# An antibody Fv against a Massilia DUF3717 protein

The target was a DUF3717 domain-containing protein from Massilia, possibly just one domain of it.

Target sequence: MLTVQELEAAINFWRHQAPARGNEYALSREVNVLARAYALMIFNRAASIDIDTLDASVRGLIESWRATNPHTD

Starting Fv: VH: QVQLLQGGAGLLKPSETLSLTCAVYGGLSSIQALSWIRQPPGKGLEWIGEISKDGTTKYNPSLESRISISVDTSKNQVFLRVRFVTAADTAVYFCSGLPPITSGDSDFDIWGQGTMVTVSS VL: DIVMTQSPLSLPVTPGEPASISCRSSQSLLDSFGNNFLVWYLQKPGQAPHLLIYLNSNLASGVPGRFSGSGSGTDFTLKISRVEVEDVGVYYCMQVLQFPLTFGQGTKLEIK

All structures and binding effects here are a model's predictions, not measurements. Numbering runs sequentially along each chain. H: and L: mark the antibody's heavy and light chains, and unprefixed residues belong to the target.

The starting light chain lay across a helical surface. L:Phe33 nestled among Glu8, Ile11, Asn12, Arg15, Ala35 and Tyr38, while L:Phe37, L:Val39, L:Tyr54, L:Leu55 and L:Val96 covered a hydrophobic patch formed by Ala39, Leu40, Ile42 and Phe43. The heavy chain met the helix end and following loop, where CDR-H3 touched Asn44 and H:Glu50 formed a salt bridge with Arg45.

Each design was built on and compared with the best so far, called the parent.

## 1. H:Leu98Asn

The H:Leu98Asn variant was predicted to bind about as well as the parent. In CDR-H3, leucine had rested against Asn44 and Arg45. The polar asparagine kept only Asn44, while L:Phe99 picked up Arg45, perhaps compensating. Leucine stayed.

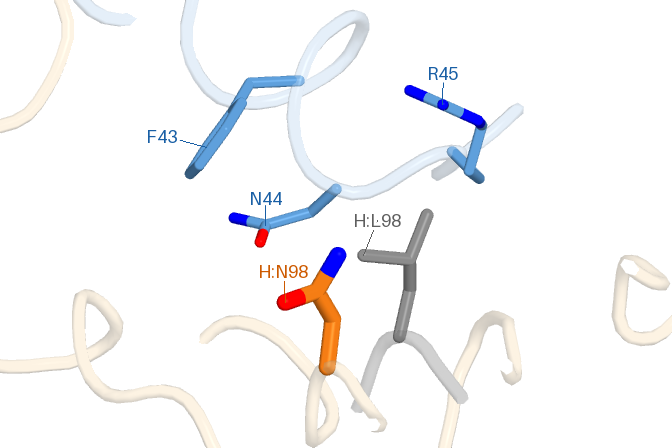
H:Leu98Asn beside Phe43, Asn44 and Arg45, with the old side chain gray, the new one orange and target residues blue. Throughout, dashed lines are the polar contacts of just the one model drawn; the discussion ignores those that don't recur across predictions.

## 2. L:Asp31Ser

For L:Asp31Ser, the computed call was much worse. This CDR-L1 aspartate had only grazed Tyr38, yet with serine the model could not place the antibody reliably. So slight a contact does not explain the loss. Possibly the carboxylate helped shape the loop carrying L:Phe33, and it was retained.

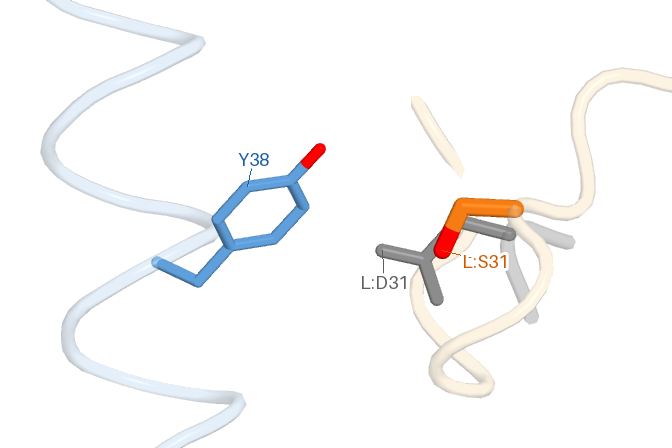
L:Asp31Ser with the target's Tyr38.

## 3. H:Glu50Tyr

Per the model, H:Glu50Tyr probably lowered affinity sharply. The CDR-H2 glutamate had paired with the positive charge of Arg45, and with tyrosine no dependable pose emerged. A neutral ring cannot form that salt bridge and may also have crowded the site. The substitution was dropped.

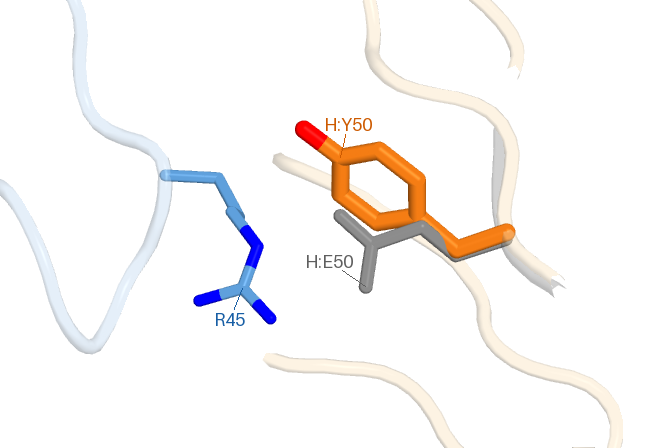
H:Glu50Tyr laid onto the parent's pose, with Arg45.

## 4. H:Ile31Leu

The H:Ile31Leu variant looked, in prediction, like a better binder than the parent. Neither side chain at this CDR-H1 position held a lasting contact with the target. Elsewhere, H:Pro99 and H:Ile101 gained backbone hydrogen bonds to Asn44, and L:Leu55 reached Phe43. Meanwhile H:Ala33 left Arg45, and H:Ile101 left Met41 and Ala46.

Moving the side chain's branch away from the backbone may have let the neighbouring loops settle differently around Asn44. This design became the parent.

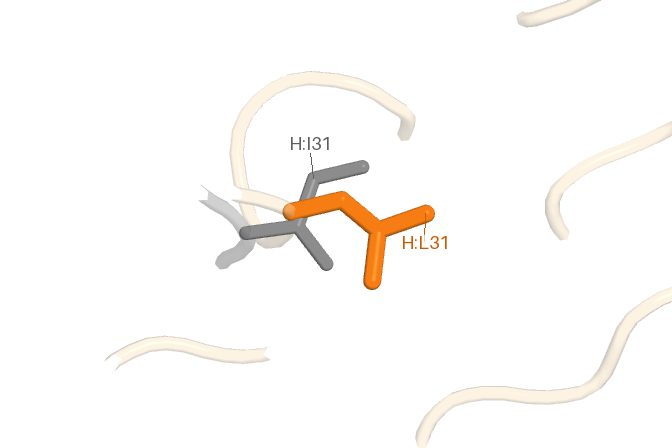
H:Ile31Leu, with no target residue near enough to draw.

## 5. H:Gln32Asn

There was reason to expect that H:Gln32Asn strengthened binding. Glutamine, also in CDR-H1, had simply leaned on Asn44. Asparagine hydrogen-bonded to both the side chain and backbone of Asn44, and lay against Arg45. H:Ala33 regained Arg45, although L:Val96 lost Phe43.

Both residues end in an amide, so the gain was probably geometric: being one methylene shorter seems to have put that group where it could pair. The substitution was carried forward.

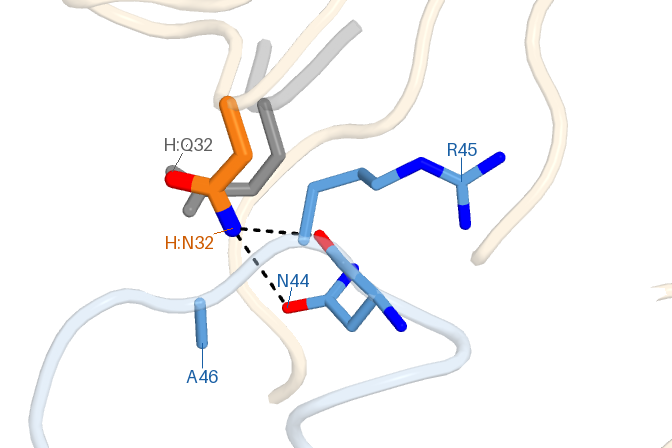
H:Gln32Asn with Asn44, Arg45 and Ala46.

## 6. H:Lys58Asn

The modelled interaction of H:Lys58Asn kept roughly the parent's strength. Neither residue at this CDR-H2 position engaged the target consistently, so the charge apparently mattered little. L:Val96 recovered Phe43 without evident benefit, and the parent stood.

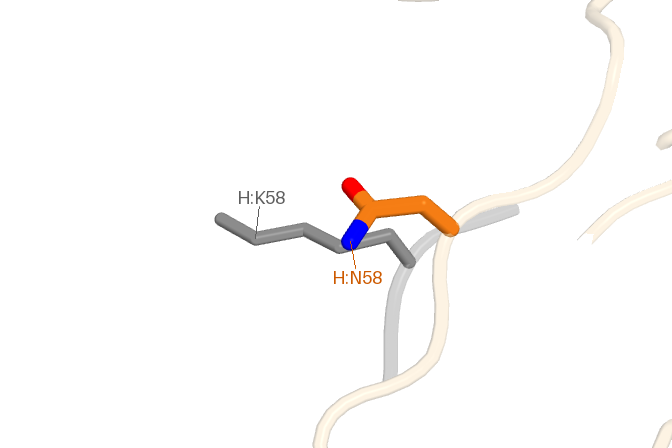
H:Lys58Asn, with no target residue within drawing range.

## 7. H:Pro99Leu

The H:Pro99Leu variant was predicted to bind better. Proline and leucine both hydrogen-bonded to Asn44 through their backbone, so the new side chain added no direct contact. L:Val96 returned to Phe43, and H:Ile101 lost Leu40.

These shifts do not clearly explain the gain, especially as the same L:Val96 contact had appeared in design 6. Removing proline's ring may have let CDR-H3 relax. This design became the parent.

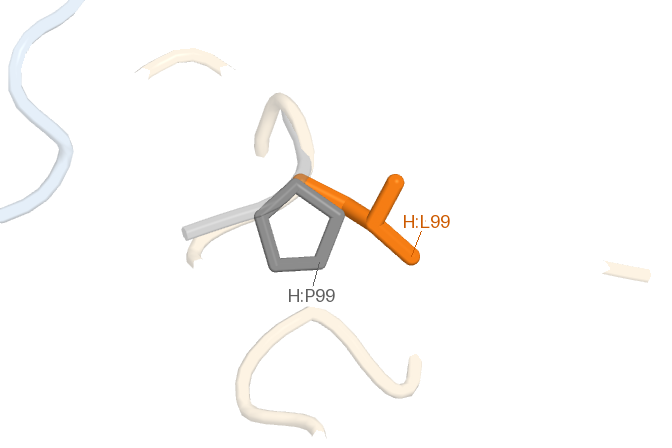
H:Pro99Leu, with no target residue close enough to show.

## 8. L:Phe37Tyr

For L:Phe37Tyr, the computed call was no real difference. Both rings sat against Ala39 and Ile42 from CDR-L1. The shared aromatic surface presumably did the work, since the added hydroxyl found no target partner. Phenylalanine stayed.

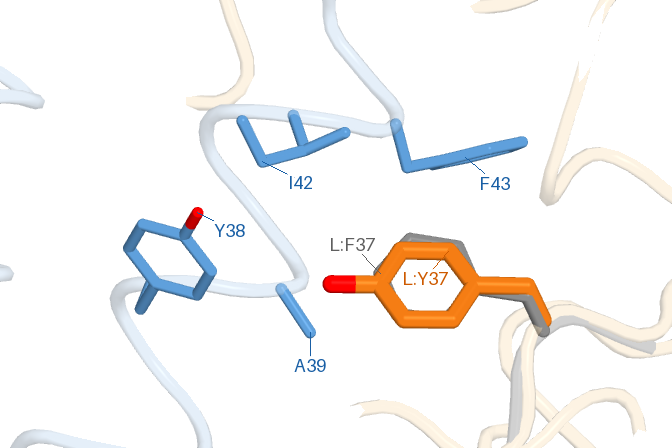
L:Phe37Tyr with Tyr38, Ala39, Ile42 and Phe43.

## 9. H:Lys53Gln

Per the model, H:Lys53Gln probably left affinity about where it was. This CDR-H2 position had no persistent target contact before or after, which likely explains why removing the charge mattered so little. It was not adopted.

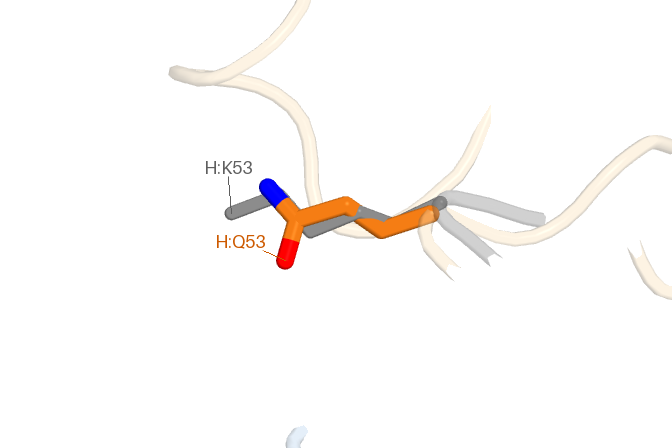
H:Lys53Gln, with no target residue near enough to appear.

## 10. H:Glu50Leu

The H:Glu50Leu variant looked like a weaker binder in the model. Leucine gave up the Arg45 salt bridge and made no stable target contact of its own. L:Phe99 came to touch Arg45, while L:Phe33 lost Glu8 and Asn12. Nonpolar packing seemed a poor substitute for the charge pair, and glutamate stayed.

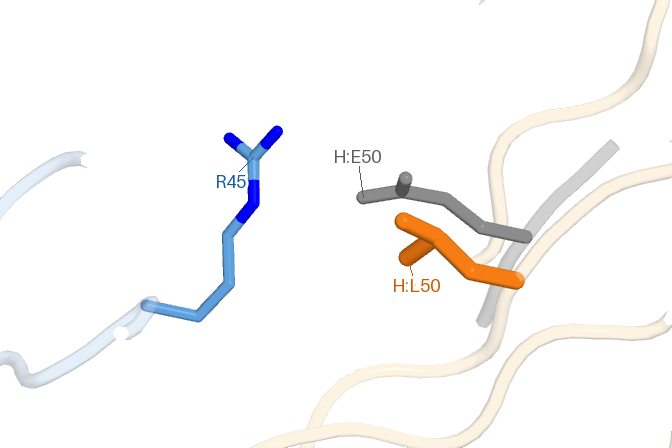
H:Glu50Leu with Arg45.

## 11. H:Glu50Trp

There was reason to expect that H:Glu50Trp made binding far weaker. Tryptophan did lie against Arg45, but without a salt bridge. Aromatic rings often suit arginine, yet here, as with tyrosine, added bulk may have compounded the loss of charge. The parent was kept.

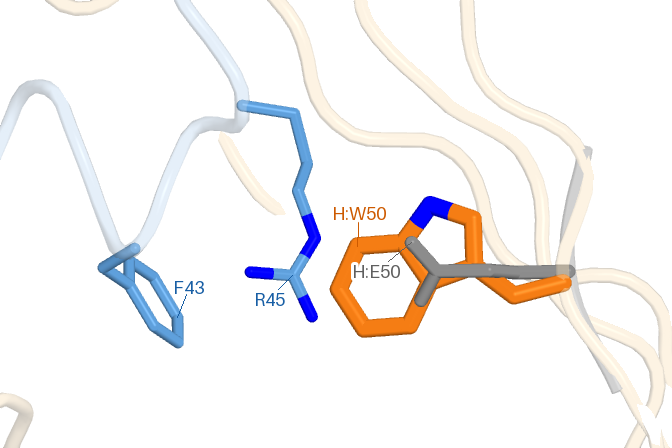
H:Glu50Trp with Phe43 and Arg45, the parent laid onto the new pose.

## 12. L:Asn35Phe

The predicted interaction of L:Asn35Phe was about as strong as the parent's. The CDR-L1 asparagine had hydrogen-bonded to the backbone of Ala35 and touched Ala39. Phenylalanine traded that bond for packing across Ala35, Arg36 and Ala39. L:Phe37 also reached Phe43, and L:Asn58 hydrogen-bonded to Arg36. The gains and the lost bond may have cancelled, and asparagine remained.

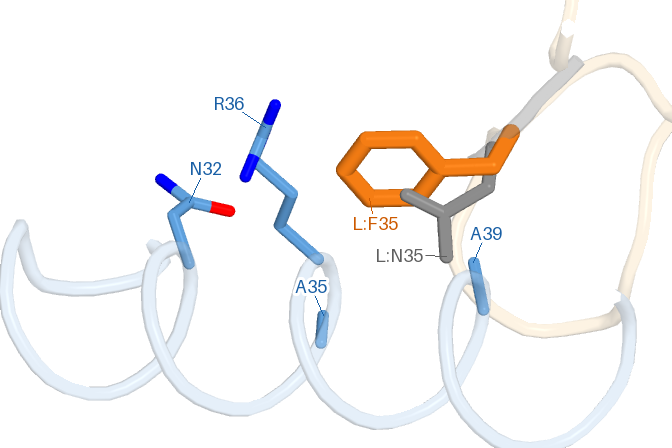
L:Asn35Phe with the target's Asn32, Ala35, Arg36 and Ala39.

## 13. H:Ala33Met

The H:Ala33Met variant was expected to bind about equally well. Alanine and methionine both met Arg45 from CDR-H1, while L:Val96 slipped off Phe43. The longer, flexible side chain evidently fitted but found no new partner, so alanine was kept.

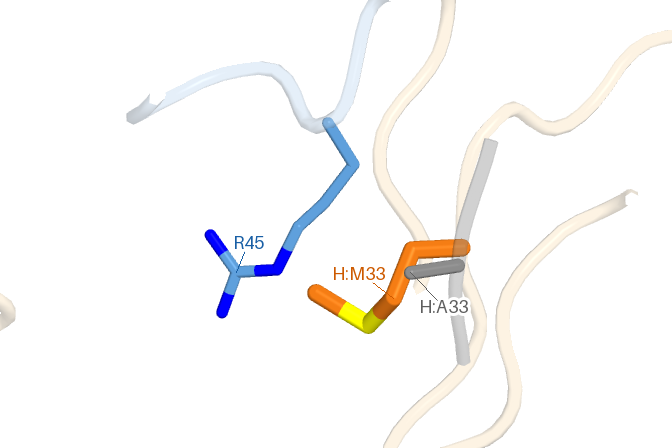
H:Ala33Met with Arg45.

## 14. L:Leu55Tyr

For L:Leu55Tyr, the computed call was much worse. The CDR-L2 leucine had fitted against Ala39, Leu40 and Phe43. Tyrosine kept these and added hydrogen bonds to the backbone of Ala39 and Phe43. H:Glu50 and H:Leu98 gained packing against Arg45, as did H:Ile101 against Leu40, but L:Tyr54 lost Phe43.

The richer contacts do not account for the outcome. Perhaps the larger, polar-tipped ring strained the fit over this hydrophobic patch. Leucine stayed.

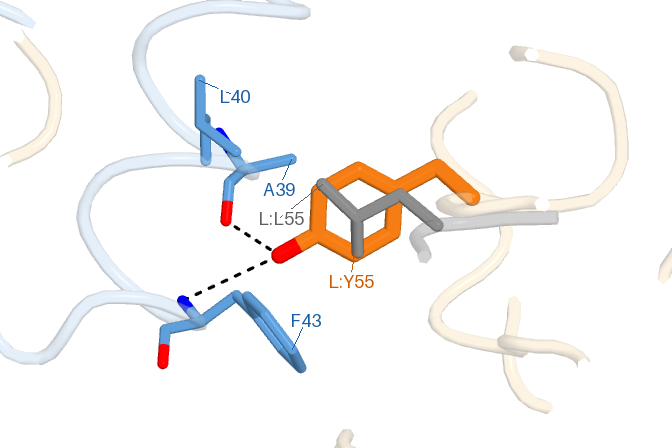
L:Leu55Tyr with Ala39, Leu40 and Phe43.

## 15. H:Glu50Thr

Per the model, H:Glu50Thr probably lowered affinity. Short, neutral threonine lost the salt bridge and held no regular target contact, while L:Phe99 again met Arg45. Since even a small polar residue fell short, the missing charge was the likeliest common cause at this position. Glutamate was retained.

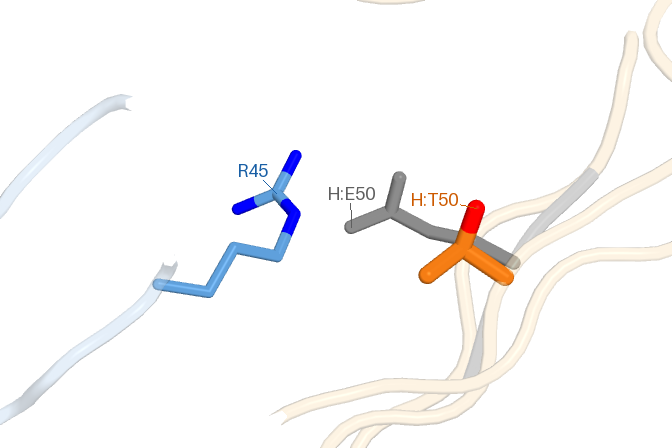
H:Glu50Thr with Arg45.

## The resulting design

The best was design 7, combining H:Ile31Leu, H:Gln32Asn and H:Pro99Leu. It was predicted to bind far better than the starting Fv, with moderate confidence in its interface.

Final Fv: VH: QVQLLQGGAGLLKPSETLSLTCAVYGGLSSLNALSWIRQPPGKGLEWIGEISKDGTTKYNPSLESRISISVDTSKNQVFLRVRFVTAADTAVYFCSGLLPITSGDSDFDIWGQGTMVTVSS VL: DIVMTQSPLSLPVTPGEPASISCRSSQSLLDSFGNNFLVWYLQKPGQAPHLLIYLNSNLASGVPGRFSGSGSGTDFTLKISRVEVEDVGVYYCMQVLQFPLTFGQGTKLEIK

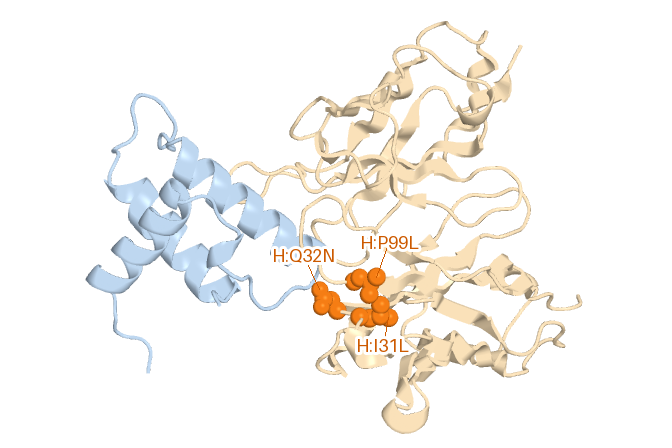
The whole final complex, with the target pale blue, the antibody pale orange and side chains differing from the start as orange spheres.

## What this target wants

The predictions favored an acidic partner for Arg45, supplied by H:Glu50. Every neutral replacement tried was predicted to weaken binding, the aromatics most severely. At Asn44 they favored hydrogen bonds, from a short amide at H:32 and the backbones of H:Leu99 and H:Ile101. Leucine was preferred at H:31 and H:99, probably through loop shape.

The helical face was covered mainly by nonpolar and aromatic side chains. L:Phe33 sat among the residues around Ile11 and Tyr38, either ring tested served at L:37, and L:Val39, L:Tyr54, L:Leu55, L:Val96 and H:Phe108 surrounded Phe43. The substitutions tried at H:33, H:53, H:58, H:98 and L:35 made little predicted difference.

The predictions argued against enlarging L:Leu55 to tyrosine, despite its extra hydrogen bonds, and against shortening L:Asp31 to serine, despite how little that aspartate touched the target.